Shaping a helical minibinder against a DUF3846 protein

A methionine offers its flexible, sulfur-bearing side chain from a strand of our target, a DUF3846 domain-containing protein from Eubacteriales. Against it lies a 64-residue minibinder made of two helices. All structures and binding changes described here are computed predictions, not measurements.

Target sequence: MSENEIRVLYVQPGKYPEERTIPNTLRALQELVGGDIECCRPWRDSVCVICNDSGKIDGLPPNRLYGHTDFLAGSFVVCGNGGEDFISLTDRQVFLYERLYHNPVVFLPTPHGLLPMKCTPEQYEQFQRDGNKLKIKPIDHGER

Starting binder: MEELYELLEEFQEEMDEIEERLEEAYEEGADDEELEELLDEYENRFDKNWNEFMKLINQILKEA

Here is the predicted structure of the unmutated complex.
């Protein structure tokens, strides 16, 4: 029996993941990702990573890594995979995937492609403002 | 430019290694304390690499 609402992680470019409870409907998922959805399964665990199916073509910003050399474009949702239905993440899944996706990623263009570099939201925003000039201050003293 | 590429490649490899260790520990049923230790190692390494990256970038801009 499908759930009316599901507990998910919502992951936006430049931000830490957010735990949310959303309606278990196509419309709710489409609103979060900003378009038609695509379901990816990058992990061996029983979760779905739901993203915008045209996000790269539409120029949505790179968000997090997908595998070792690719990226998820735009905001995405992590939920449980119930087979025929999406289901809530368990507490253990929320803990794991929040940590795996915790840090925002800056993708640096190079002659060999985009290189990912994990950062804080503050560093992400600084890079977006100053990236073309590369005047981003170093992280001092490991403050958290 | 080649130094920047090498730094970022080494950073990516190190972070991938730590993430793999985290996923393996999770699959083996590691408790939250074990996972937290790996996450602390990840955070410390990530901060160190960001500082090294920023130093290199600032040197490159200074030469321009």
């Amino acid at each position: 029996m499908s759930e009316n609402e599901i507990r998910v992680l919502y992951v936006q470019p430049g931000k830490y993941p957010e735990e949310r409870t959303i309606p278990n409907t196509l419309r709710a998922l489409q609103e979060l990702v900003g378009g038609d959805i695509e379901c990816c399964r990058p992990w061996r665990d029983s979760v779905c990573v739901i993203c915008n199916d045209s996000g790269k073509i539409d120029g949505l910003p790179p968000n997090r890594l997908y595998g070792h050399t690719d990226f998820l474009a735009g905001s995405f949702v992590v939920c449980g995979n119930g087979g025929e239905d999406f289901i809530s993440l368990t507490d253990r899944q929320v803990f794991l995937y929040e940590r795996l996706y915790h840090n925002p990623v800056v993708f640096l263009p190079t002659p060999h492609g985009l290189l990912p570099m994990k950062c804080t939201p503050e560093q992400y925003e600084q890079f977006q403002r100053d990236g073309n000039k590369l005047k981003i201050k170093p992280i001092d003293h490991g403050e958290r | 430019m080649e130094e920047l590429y090498e730094l970022l490649e080494e950073f990516q490899e190190e972070m991938d290694e730590i993430e793999e260790r985290l996923e393996e520990a999770y699959e083996e049923g590691a408790d939250d304390e074990e996972l937290e230790e790996l996450l602390d190692e990840y955070e410390n390494r990530f901060d160190k690499n960001w500082n090294e990256f920023m130093k290199l970038i600032n040197q490159i801009l200074k030469e321009a």

That methionine is target M117, and binder L8, F11, W50 and F53 gather around it. Each design makes replacements in the incumbent, the best binder so far, and is compared with it.

The first design is E27Y+E36Q+D47A+L61V. Binder E27 and E36 form salt bridges with target R44 and R99 respectively, binder D47 has no stable partner, and L61 rests on target K133 and L134. The set is predicted to be neutral, so the starting binder stays. Y27 lies against target R44 and Q36 against target F95, while both bridges and the packing at position 61 disappear. Gains and losses may be cancelling.

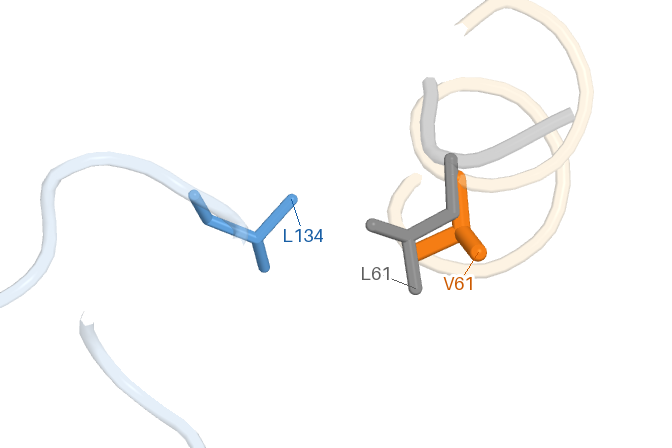
L61V near target L134, with the old side chain in gray, the new one in orange and the target in blue. These views use one predicted model apiece and draw its polar contacts as dashes; only those that persist from model to model count as bonds in the text.

Next comes L8I+D32R+L39F+I57Y. Binder L8 touches target L108, L115 and M117, D32 grazes target F95, L39 meets target F95 and R99, and I57 sits on target L134. Predicted affinity rises sharply, and this design becomes the incumbent. In a shifted pose, I8 keeps target L115 and M117, R32 leans on target F95, and F39 contacts target R99 and H102. Y57 retains its packing and adds a hydrogen bond to the target's K135 backbone. Larger side chains may cover the surface better, but no single replacement can take the credit.

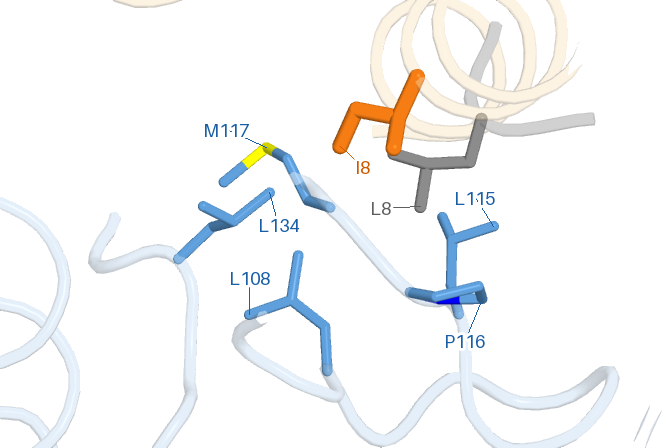
L8I among target L108, L115, P116, M117 and L134.

F46Q replaces a ring on the second helix that contacts target N103, K118, C119 and T120. The design ranks worse. Glutamine stays against target N103 and K118 and hydrogen-bonds to the latter's backbone, which in this setting apparently does not repay the lost packing.

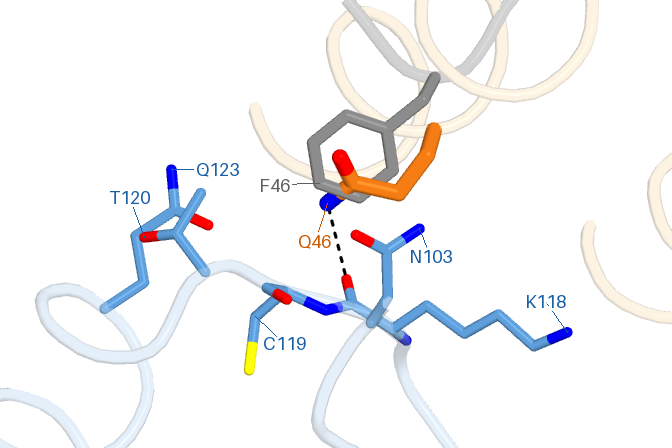
F46Q beside target N103, K118, C119 and T120.

One turn away, Y42L changes a tyrosine that touches and hydrogen-bonds to target N103. This variant is predicted to bind much more weakly. Leucine finds no lasting contact, probably because it is shorter and has no hydroxyl to offer the target's amide.

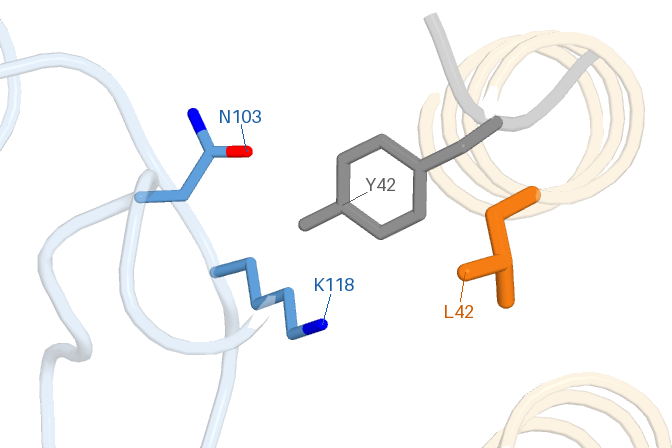
Y42L with target N103 and K118.

W50Y alters a tryptophan that spans target M117, Q123 and F127. Predicted affinity falls steeply. Tyrosine keeps M117 and Q123 but no longer reaches F127, suggesting that this patch needs the breadth of the indole as well as its aromatic character.

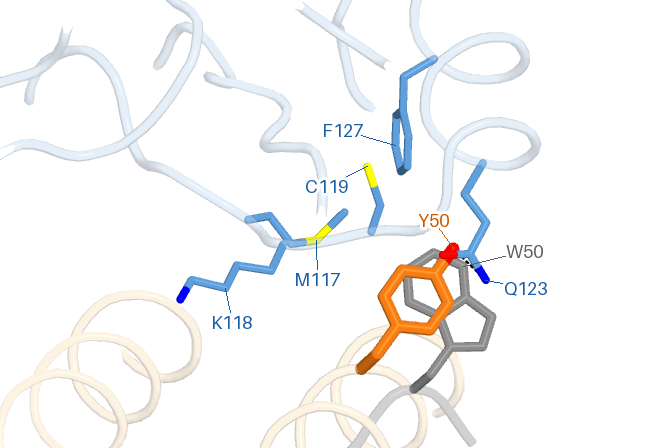
W50Y facing target M117, Q123 and F127.

In E23V+F46H, the binder's glutamate starts against target W43, and its phenylalanine against target N103 and K118 through T120. The pair is predicted to be deleterious. V23 touches target L100 instead, while H46 keeps only target K118, hydrogen-bonding to its backbone. Binder Y42 also trades target N103 for K118. Reduced packing around position 46 may contribute, though the valine's effect cannot be separated.

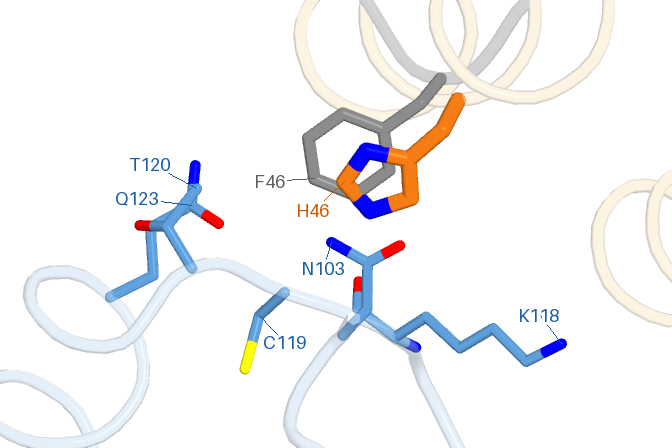
F46H beside target N103, K118, C119 and T120.

L35F enlarges a second-helix leucine that rests on target F95. The result is expected to be a weaker binder. The new ring meets the same partner, but on the other helix binder Q12 loses target P116 and binder E27 loses its bridge to target R44. The added bulk may disturb how the helices sit.

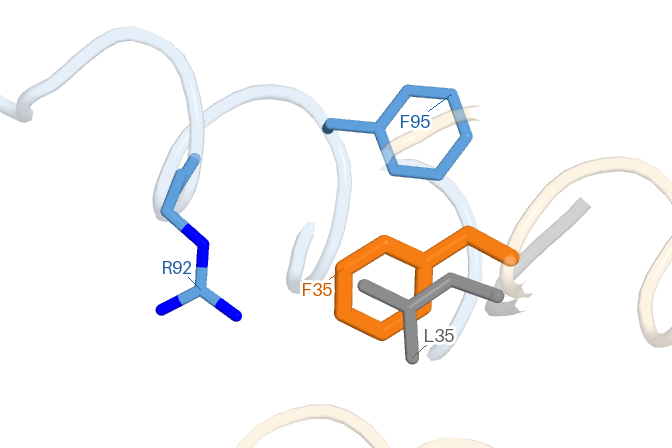
L35F near target R92 and F95.

E9Q+L22Q changes the first helix, where E9 touches target L115 and L22 touches target L96. It ranks far worse. The binder cannot be placed reliably, so there are no new contacts to interpret. A polar amide may suit the leucine contact poorly, but that is conjecture.

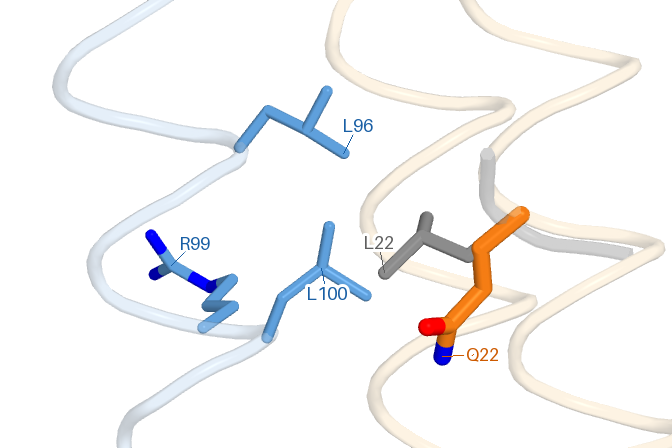
L22Q with target L96, R99 and L100.

R32K keeps the positive charge of an arginine lying on target F95. Predicted affinity drops. Lysine touches the same ring, so the contacts do not explain the difference, although arginine's flat guanidinium group often suits an aromatic face.

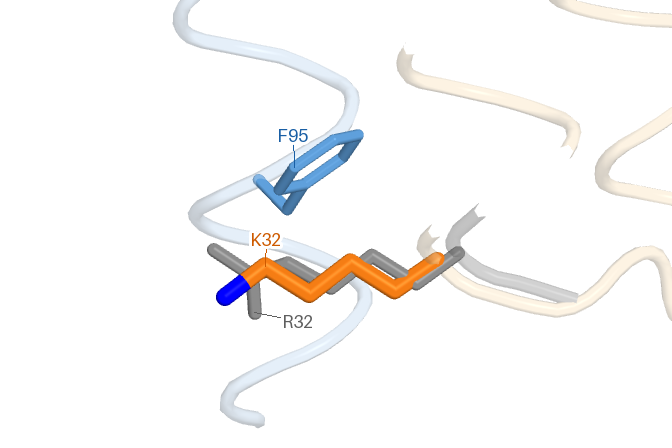
R32K next to target F95.

F39D puts an acid in place of the ring that contacts target R99 and H102. The design is predicted to bind more weakly. Aspartate forms a salt bridge with R99 but loses H102. Broad packing seems to be worth more here than a charge pair, for which water competes.

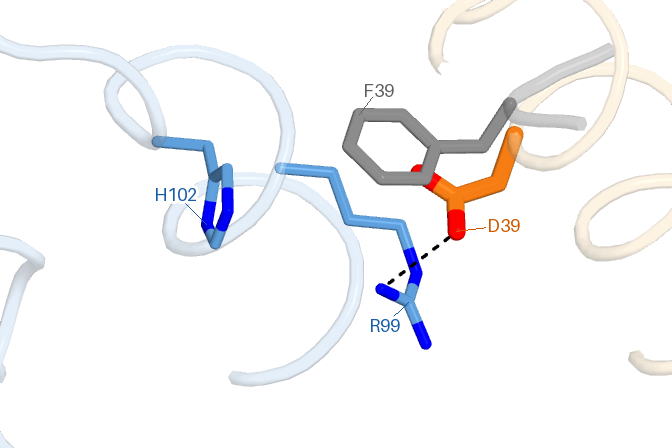
F39D with target R99 and H102.

E27Y now appears alone, replacing the first-helix glutamate that pairs with target R44. This design is predicted to bind more tightly and becomes the incumbent. Tyrosine lies along target R44 and D45 and hydrogen-bonds to their backbone, probably fitting this loop more closely than a flexible salt bridge does. In the first design, the accompanying replacements or the different pose may have hidden this benefit.

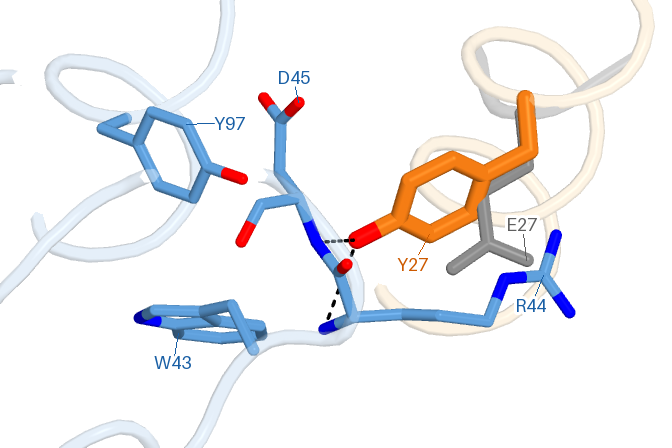
E27Y at target W43, R44, D45 and Y97.

Consider Y27F+L35Y+E36Q+L61A. Binder Y27 holds the target loop just described, L35 and E36 both touch target F95, and L61 touches target I136. The combination is predicted to be strongly deleterious. The pose moves, and F27 still lies on the loop but makes no hydrogen bonds. Y35 stays on target F95, Q36 hydrogen-bonds to target R99, and A61 only brushes target K133. The missing hydroxyl, the bulk at 35 and the shortened side chain at 61 are all plausible causes.

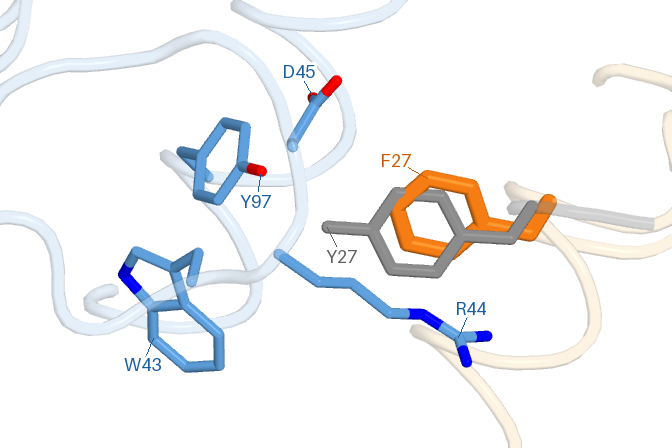
Y27F at target W43, R44, D45 and Y97.

F46Q+A64Q changes the ring on target N103 and K118 through T120, together with the terminal alanine, which scarcely reaches target I136. The design ranks better and takes over as incumbent. Q46 contacts target K118 and C119 and hydrogen-bonds to the K118 backbone, while Q64 touches target K135 and bonds to its backbone. Binder F11 also regains target M117. The new terminal contact may be responsible, since F46Q alone ranks worse. However, A64Q is never tested alone and the binder now carries Y27, so the attribution stays open.

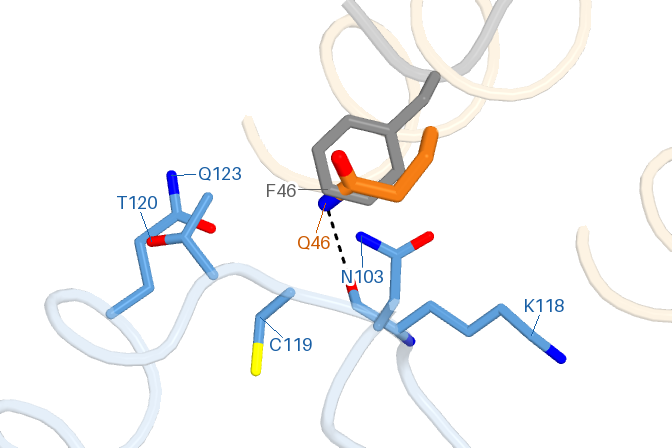
F46Q among target N103, K118, C119, T120 and Q123.

E9M replaces a first-helix glutamate that now only skims target L115. Predicted affinity is essentially unchanged, and the incumbent stays. Methionine settles on no target residue, so its hydrophobic surface presumably goes unused.

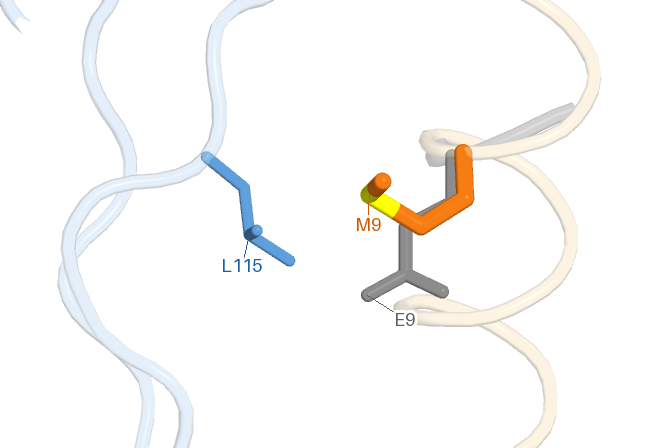
E9M near target L115.

E10A+E20D alters two first-helix glutamates with no persistent target contact. The design ranks about the same and is not kept. Neither new residue engages the target, which likely explains the tolerance.

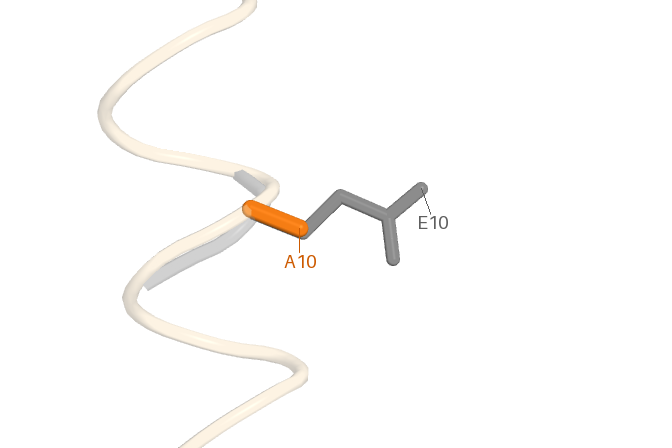
E10A, with no target residue close enough to show.

In Y27E+N49I+W50N+Q64V, binder Y27 starts on target R44 and D45, N49 at the fringe of target M117, and Q64 on target K135. Binder W50 spreads across target V106, M117, C119, Q123 and F127. This is expected to be a much weaker binder. The pose shifts, E27 hardly meets target R44, and I49 and V64 find no stable partners. N50 keeps target M117 and bonds to the target's K118 backbone, but gives up the rest of the patch. The losses at 27 and 50 agree with the earlier single replacements, though their shares here are unknown.

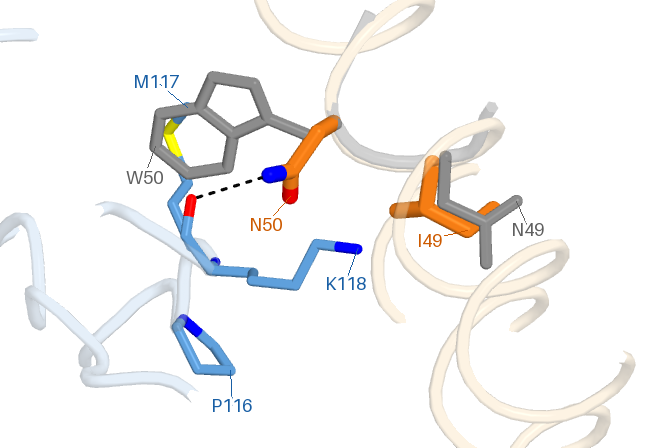
W50N and N49I near target P116, M117 and K118.

The best design overall is therefore L8I+E27Y+D32R+L39F+F46Q+I57Y+A64Q. It ranks far better than the start, and its interface is modelled with confidence.

Final binder: MEELYELIEEFQEEMDEIEERLEEAYYEGADREELEELFDEYENRQDKNWNEFMKLYNQILKEQ

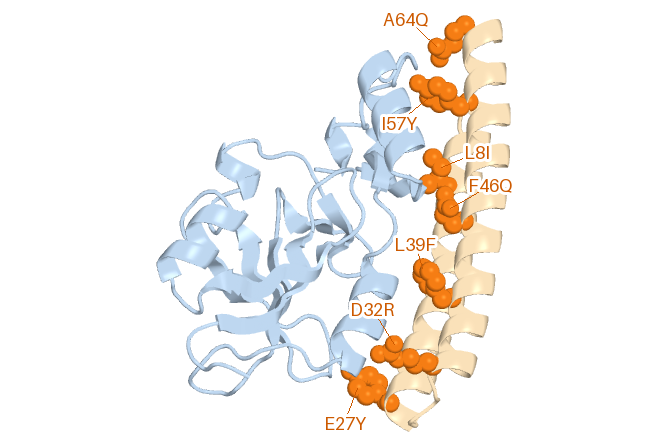
The final complex, with the target in pale blue, the binder in pale orange and side chains that differ from the start as orange spheres.

Against this target, the predictions favor a hydrophobic cluster around target M117, supplied by binder I8, F11, W50 and F53, with the full tryptophan ring at 50. They favor tyrosines at binder 27 and 42, which combine packing with hydrogen bonds, the former at target R44 and D45 and the latter at target N103 or K118. Along the target surface from F95 to H102, they prefer binder arginine at 32, leucine at 35 and phenylalanine at 39. Binder Q46, Y57 and Q64 hydrogen-bond to the target backbone, although these, like I8, are supported only in combinations.

The predictions argue against shrinking binder W50 or Y42, enlarging L35, swapping R32 for lysine, or trading the rings at 27 and 39 for salt bridges. With less certainty, they favor keeping binder L22 hydrophobic. Binder positions 9, 10 and 20 tolerate methionine, alanine and aspartate respectively, with no predicted gain.